The target is sirohydrochlorin cobaltochelatase from Gammaproteobacteria. The site is a mostly helical surface bordered by a strand and nearby loops, and the binder is a nanobody of 119 residues. All the structures and binding outcomes described here are computed predictions, and none has been measured at the bench.

Target sequence: MSNSLLLVAHGSRRESSNDEVRHVAMQLQQQLNKPDIEVYCAFLELASPSIAEGLKHCIETGTQQVTVLPYFLSAGRHVSTDIPAIIKEVQALYPDVDIQIIPHLGAATAIPEVLAQLTIKRINASLSSTQKPENIC

Starting nanobody: QVQLQESGGGLVQAGGSLRLSCAASGTLTKYDQIGWYRQAPGKQREWVAGIFRSGSTYYADFVKGRFTISRDNAKNTVFLQMNSLKPEDTAVYYCNRGLLPWGVRRDPWGKGTQVTVSS

This is the structural model for those sequences.
Amino acid sequence: MSNSLLLVAHGSRRESSNDEVRHVAMQLQQQLNKPDIEVYCAFLELASPSIAEGLKHCIETGTQQVTVLPYFLSAGRHVSTDIPAIIKEVQALYPDVDIQIIPHLGAATAIPEVLAQLTIKRINASLSSTQKPENIC
Amino acid sequence: QVQLQESGGGLVQAGGSLRLSCAASGTLTKYDQIGWYRQAPGKQREWVAGIFRSGSTYYADFVKGRFTISRDNAKNTVFLQMNSLKPEDTAVYYCNRGLLPWGVRRDPWGKGTQVTVSS
């Protein structure tokens, strides 16, 4: 009864950017706090593992279900076409494993709230700085 | 195969400093994150800090500004410099690999290194 979550990102020649995604995957594993869910990451381009390799690895661990989470802010060609096509190809090779894709990060209803909070935090920091008087004894 | 060994713990007064070492044998991939974790008696093990081979570093919120993780690639060793230590930092500290590109390989936890911070 194991389940795999595959966090997928675009990939970058800049390895520090790929490391950022790998760290997010580790934090997601901790946040889920579910022993039956193993979190992996993979990349569409420019970094290893590829999405197909990541999917096959999840399946080879004996998982019954793989959930693909696109770490993308918008539903461009990659989210709408490229990732689903890769999933379809791997699904055909492993018809007994359930591979599903869920909405990409940018589709989450919480994203506008996160953006607003980031903006308000900056504005509040700026106001606090301009209203703070010089040290007075 | 990669083996990790912790060292550098000890007894220190509050406000003091310690430097932990995590010596790795074998080959680390460019995707491996080496992390420090800690476990206080009766509590769950918690992540403290991590570093990738690229030099990218990440920290848990509770240690921000007090601890620094670093890596000596020539010696294949990861360090945790712990400054401004508090009694709440008392725990056994472990190093281990983080997320692997080919799935979670559960490396055995080592014996760890005891850090004790007295008031």
């Amino acid at each position: 009864m194991s389940n795999s979550l595959l966090l997928v990102a675009h990939g970058s020649r800049r390895e520090s950017s790929n490391d950022e995604v790998r760290h997010v995957a580790m934090q997601l594993q901790q946040q889920l706090n579910k022993p039956d869910i193993e979190v992996y990451c993979a990349f569409l381009e420019l970094a290893s593992p590829s999405i197909a390799e990541g999917l096959k690895h999840c399946i080879e661990t004996g998982t019954q279900q793989v959930t693909v989470l696109p770490y993308f802010l918008s539903a461009g060609r990659h989210v709408s076409t490229d990732i689903p096509a890769i999933i379809k190809e791997v699904q055909a090779l492993y018809p007994d494993v359930d591979i599903q894709i869920i909405p990409h990060l940018g589709a989450a209803t919480a994203i506008p709230e996160v953006l607003a909070q980031l903006t308000i935090k900056r504005i509040n920091a700026s106001l606090s700085s301009t209203q703070k008087p010089e040290n007075i004894c | 195969q990669v083996q990790l060994q912790e060292s550098g713990g000890g007894l220190v007064q509050a406000g003091g400093s310690l430097r932990l070492s995590c010596a790795a044998s074998g080959t680390l991939t460019k995707y491996d994150q080496i992390g420090w974790y800690r476990q206080a008696p009766g509590k769950q093990r918690e992540w403290v800090a991590g570093i990738f081979r690229s030099g990218s570093t990440y920290y848990a919120d509770f240690v921000k500004g007090r601890f620094t993780i670093s890596r000596d690639n020539a010696k294949n060793t990861v360090f945790l410099q712990m400054n401004s230590l508090k009694p709440e930092d008392t725990a056994v500290y472990y190093c281990n690999r983080g997320l692997l590109p080919w799935g979670v390989r559960r490396d055995p936890w080592g014996k760890g290194t005891q850090v004790t911070v007295s008031s």

Residues are numbered sequentially along each chain, not by an antibody scheme. In the starting model, CDR2 lies against a target helix: F52 packs on the target's D19, R22 and H23, S54 hydrogen-bonds to D19, and Y58 rests on H23 while bonding to the backbone of E20. Framework W47 covers the target's H23 and M26, and Y31 of CDR1 meets its R22 and S48. In CDR3, L99 touches target A25, W102 lies against target P49, E53 and H57, and R106 forms a salt bridge with target E38.

## Mutant 1: Q33G

Q33G, in CDR1, is predicted to diminish binding greatly, so the starting design remains the running best. Q33 only grazes the target's H23 and M26, yet with glycine the nanobody has no reliable placement. Such light contacts do not explain the loss; perhaps the side chain supports its neighbours, or glycine loosens the backbone.

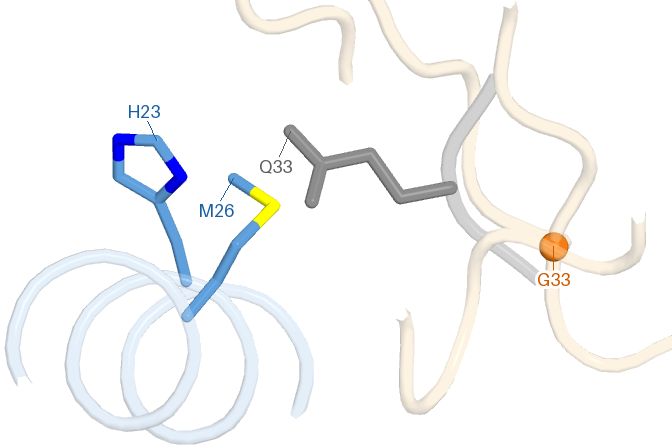
Q33G beside target H23 and M26, with the old side chain in gray, the new in orange and target residues in blue. These views use one predicted model apiece and draw its polar contacts as dashes; the text counts only contacts that most of the models share.

## Mutant 2: Y58L

Y58L, in CDR2, is expected to hurt badly and is dropped. The tyrosine hydrogen-bonds to the backbone of target E20 and lies against H23. Leucine has neither the hydroxyl nor the flat ring, which may be why no convincing complex forms in the model.

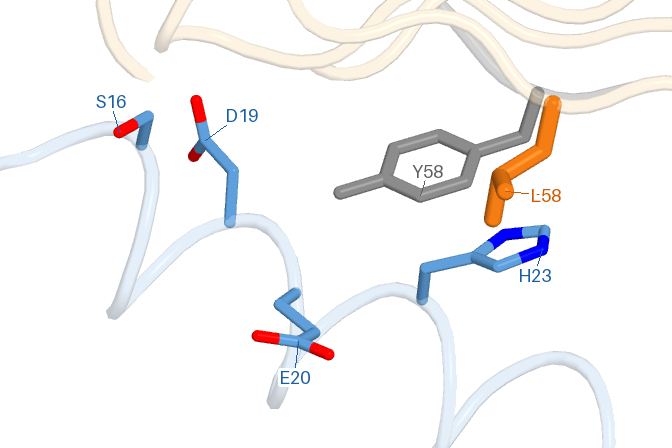
Y58L superposed on the earlier pose, with target S16, D19, E20 and H23.

## Mutant 3: F52L+Y58F

The CDR2 pair F52L+Y58F is predicted to diminish binding sharply and is not kept. The binder gives up the ring that covers target D19, R22 and H23, along with the hydroxyl that reaches the E20 backbone, and its position becomes uncertain. Either loss could be responsible.

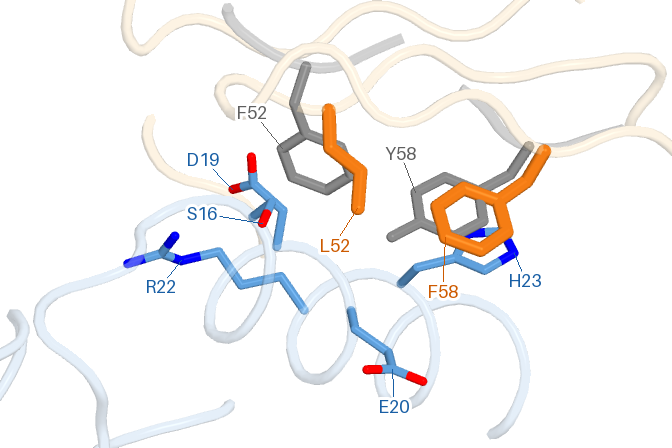
F52L+Y58F overlaid on the earlier pose, with target S16, D19, E20, R22 and H23.

## Mutant 4: Y31N+V104G

Y31N+V104G, spanning CDR1 and CDR3, leaves predicted binding about unchanged, and the running best stands. N31 loses the tyrosine's contacts with target S48 but still packs on R22 and now hydrogen-bonds to it. V104 skims target Q29 and the strand from E38 to Y40, whereas glycine only brushes Y40. Elsewhere, binder S56 engages target D19 and binder R105 pairs with E38, while F52 slips off H23. The gains and losses plausibly cancel.

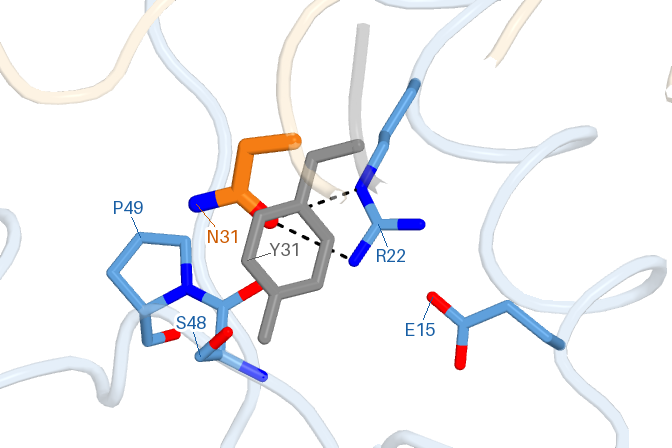
Y31N with target E15, R22, S48 and P49.

## Mutant 5: P101K

P101K, in CDR3, is predicted to boost binding and becomes the running best. Proline makes only glancing contact with target C41 and P49, and lysine does no more with S48 and P49. The clearer changes are remote: binder W47 gains packing on target Q27 and S56 bonds to target D19, although Y31 loses its hydrogen bond to S48. Replacing the rigid proline may let the nanobody settle differently.

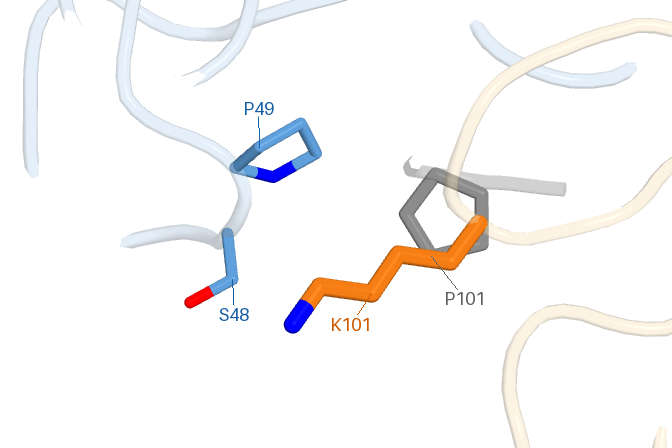
P101K near target S48 and P49.

## Mutant 6: F52N

Made on the P101K background, F52N is expected to hurt severely and is discarded. The CDR2 phenylalanine offers a broad face to target D19, R22 and H23, and with a small polar amide there the model finds no dependable pose. Because this edit comes alone, it suggests that the ring's packing matters, even against charged and polar residues.

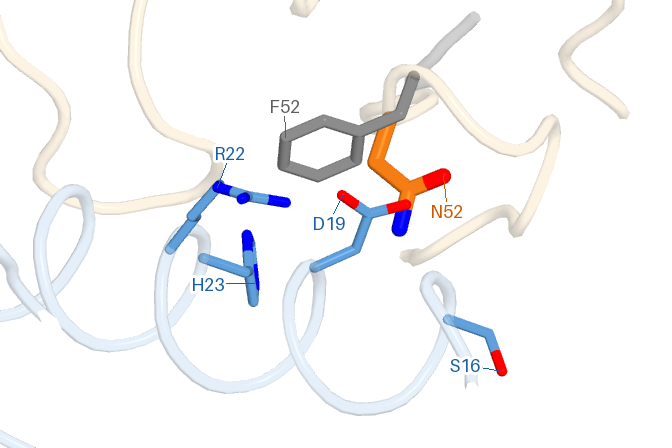
F52N placed on the earlier pose, with target S16, D19, R22 and H23.

## Mutant 7: G103F

G103F, in CDR3, is predicted to diminish binding, so glycine stays. G103 lightly touches V39 and Y40 on the target strand, whereas phenylalanine makes no lasting contact despite its size. The loop may need glycine's compactness or backbone freedom to approach the strand.

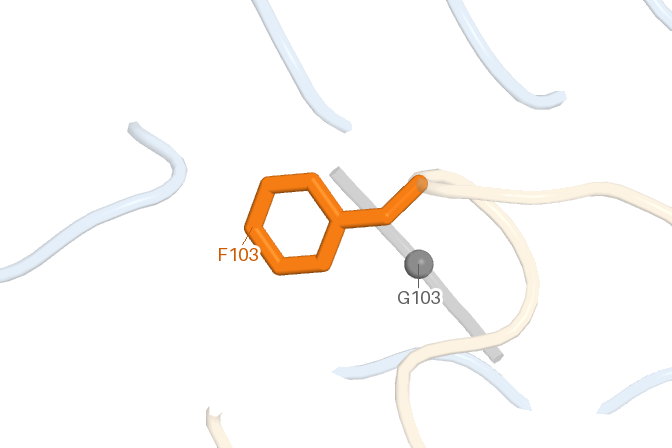
G103F with the old binder superposed on the new pose and no target residue near enough to draw.

## Mutant 8: W102N

W102N is expected to hurt greatly and is set aside. This CDR3 tryptophan spans target P49, E53 and H57, and its replacement leaves the complex poorly defined. An indole suits the rings of proline and histidine, and asparagine is probably too small and polar to stand in.

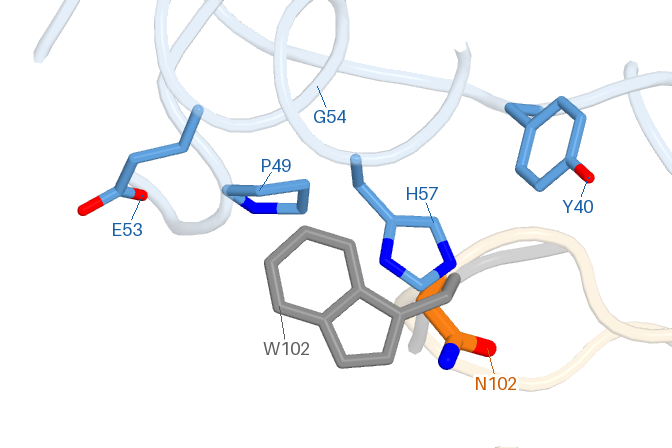
W102N overlaid on the earlier pose, with target Y40, P49, E53, G54 and H57.

## Mutant 9: Y58L with K101 present

Y58L, now on the P101K background, is again predicted to diminish binding steeply, and the running best is unchanged. Here the tyrosine packs on target E20 and H23 as well as bonding to the E20 backbone. Leucine gives no trustworthy pose in either background, which strengthens the case for those contacts.

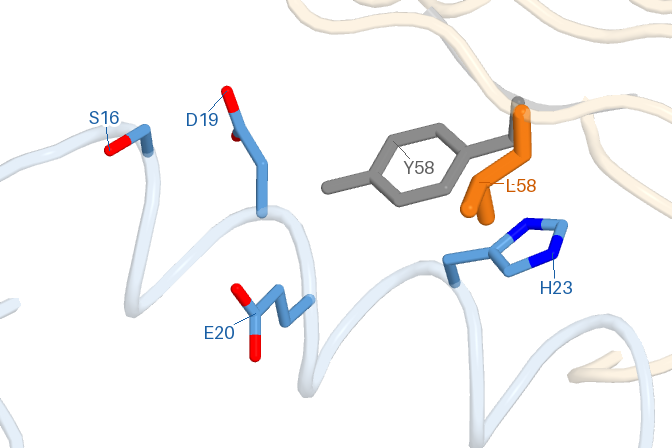
Y58L superposed on the earlier design's pose, beside target S16, D19, E20 and H23.

## Mutant 10: S56H

The CDR2 edit S56H is expected to hurt and is not carried forward. Serine sits against target D19 and hydrogen-bonds to it, while histidine packs on target S16 instead. A short hydroxyl seems well placed for the aspartate, and the bulkier ring's new contact apparently does not compensate.

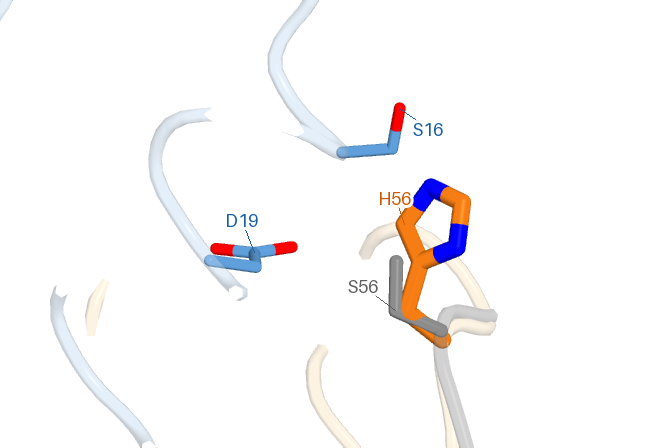
S56H with target S16 and D19.

## Mutant 11: Q33L+S56R

Q33L+S56R is predicted to diminish binding heavily, and neither edit is retained. In the running best, Q33 of CDR1 hydrogen-bonds to target H23 and S56 of CDR2 to target D19; the mutant cannot be placed with confidence. Leucine's side chain cannot hydrogen-bond, and arginine may be too long for this spot despite its complementary charge. Their separate effects are unknown.

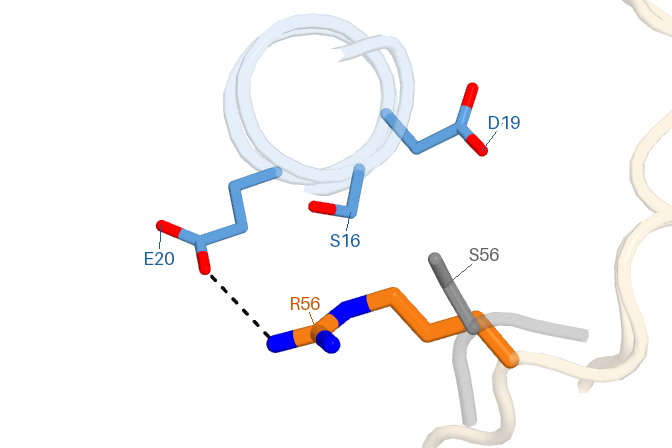
S56R with target S16, D19 and E20.

## Mutant 12: G98V+V104A

G98V+V104A, both in CDR3, is expected to help and joins P101K in the running best. G98 scarcely reaches target M26, while valine packs against it, a natural match for a nonpolar methionine. A104 preserves what V104 does in this background, resting on target Q29 and making a backbone-to-backbone hydrogen bond with V39. Binder K30 also gains contact with target E15, and L100 with R22. Better coverage of M26 is an attractive explanation, but neither edit is tested alone.

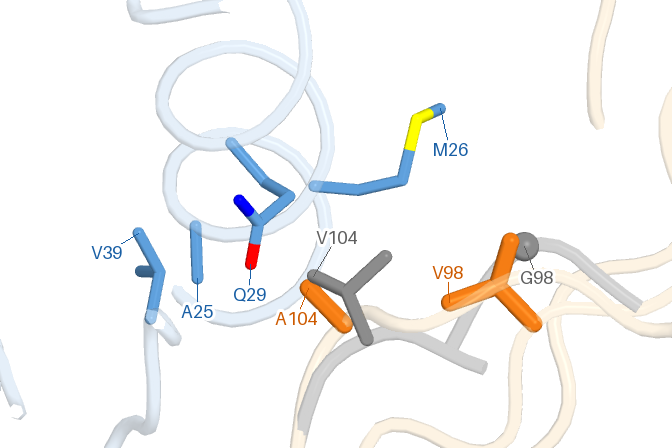
G98V+V104A with target A25, M26, Q29 and V39.

## Mutant 13: W102F+G103P

W102F+G103P is predicted to diminish binding drastically and is rejected. Before the edits, W102 lies on target P49, E53 and H57 and G103 brushes V39 and Y40; afterwards there is no well-defined pose. The smaller ring may cover too little, proline may distort CDR3, or both.

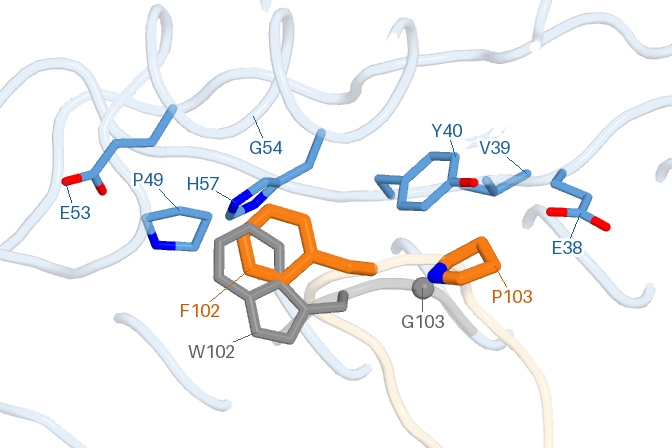
W102F+G103P on the earlier pose, with target residues including V39, Y40, P49, E53 and H57.

## Mutant 14: L99D

L99D, in CDR3, is predicted to boost binding and is carried forward. Although L99 touches target A25 in the starting design, it has no persistent contact by this stage, and neither does aspartate. Elsewhere, binder W102 loses its packing on target E53. The contacts do not explain the gain, though a charged group may suit this position if it faces solvent.

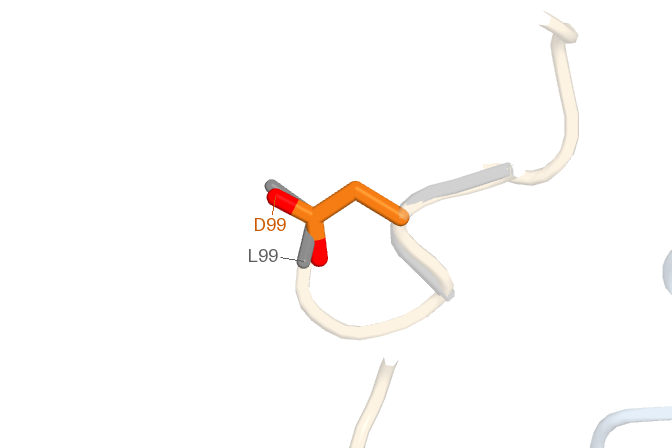
L99D, with no target residue close enough to show.

## Mutant 15: R106P

R106P, also in CDR3, is expected to help and enters the running best. The arginine's original salt bridge to target E38 is already gone, and neither it nor proline holds a steady contact. Binder Y31 gains packing on target S48 and Q33 on M26, while R105 trades a backbone bond with target P35 for one with K34. Binder Y37 loses a hydrogen bond to target Q30, and A104 leaves A25. Proline may act indirectly by restraining the loop.

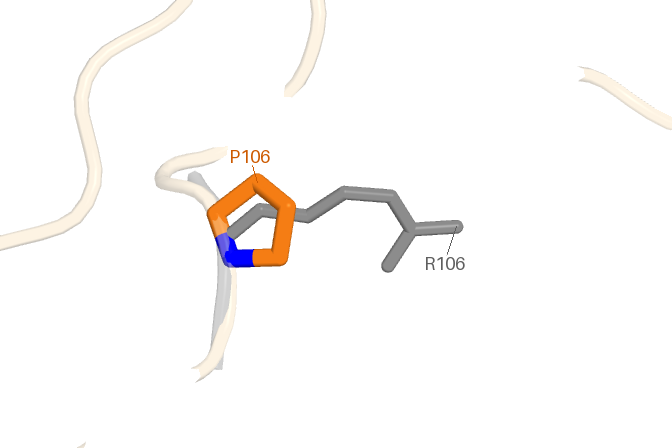
R106P, with no target residue within drawing distance.

## The final design

The overall best is G98V+L99D+P101K+V104A+R106P. Together these edits, all in CDR3, are predicted to boost binding greatly over the start, and the interface is modelled with confidence.

Final sequence: QVQLQESGGGLVQAGGSLRLSCAASGTLTKYDQIGWYRQAPGKQREWVAGIFRSGSTYYADFVKGRFTISRDNAKNTVFLQMNSLKPEDTAVYYCNRVDLKWGARPDPWGKGTQVTVSS

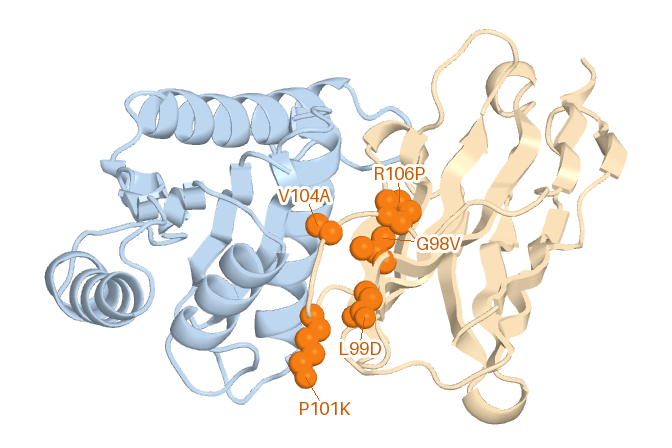
The whole final complex, with the target in pale blue, the binder in pale orange and side chains that differ from the start as orange spheres.

## What this target wants

The predictions favor aromatic packing along the target helix, surrounded by well-placed polar groups. Binder F52 covers target D19 and R22, W47 covers H23, M26 and Q27, and Y58 joins packing on H23 to a bond with the E20 backbone. Small hydroxyls at binder positions 54 and 56 suit target D19, while Q33 bonds to H23 and K30 pairs with E15. Binder Y31 meets target R22 and S48, though asparagine is tolerated there alongside V104G.

In CDR3, the favored design puts nonpolar V98 and L100 on target M26, and a large ring, W102, on P49 and H57. Small G103 and A104 lie by the target strand, and positively charged R105 pairs with its E38. Binder positions 99, 101 and 106 make little direct contact when edited, yet aspartate, lysine and proline, respectively, are each expected to help.

The predictions argue against replacing the binder's aromatics at 52, 58 or 102 with smaller nonaromatic residues, stripping the side chain from 33, or adding bulk at 56 or 103. They favor keeping those residues and adjusting the rest of CDR3 around them.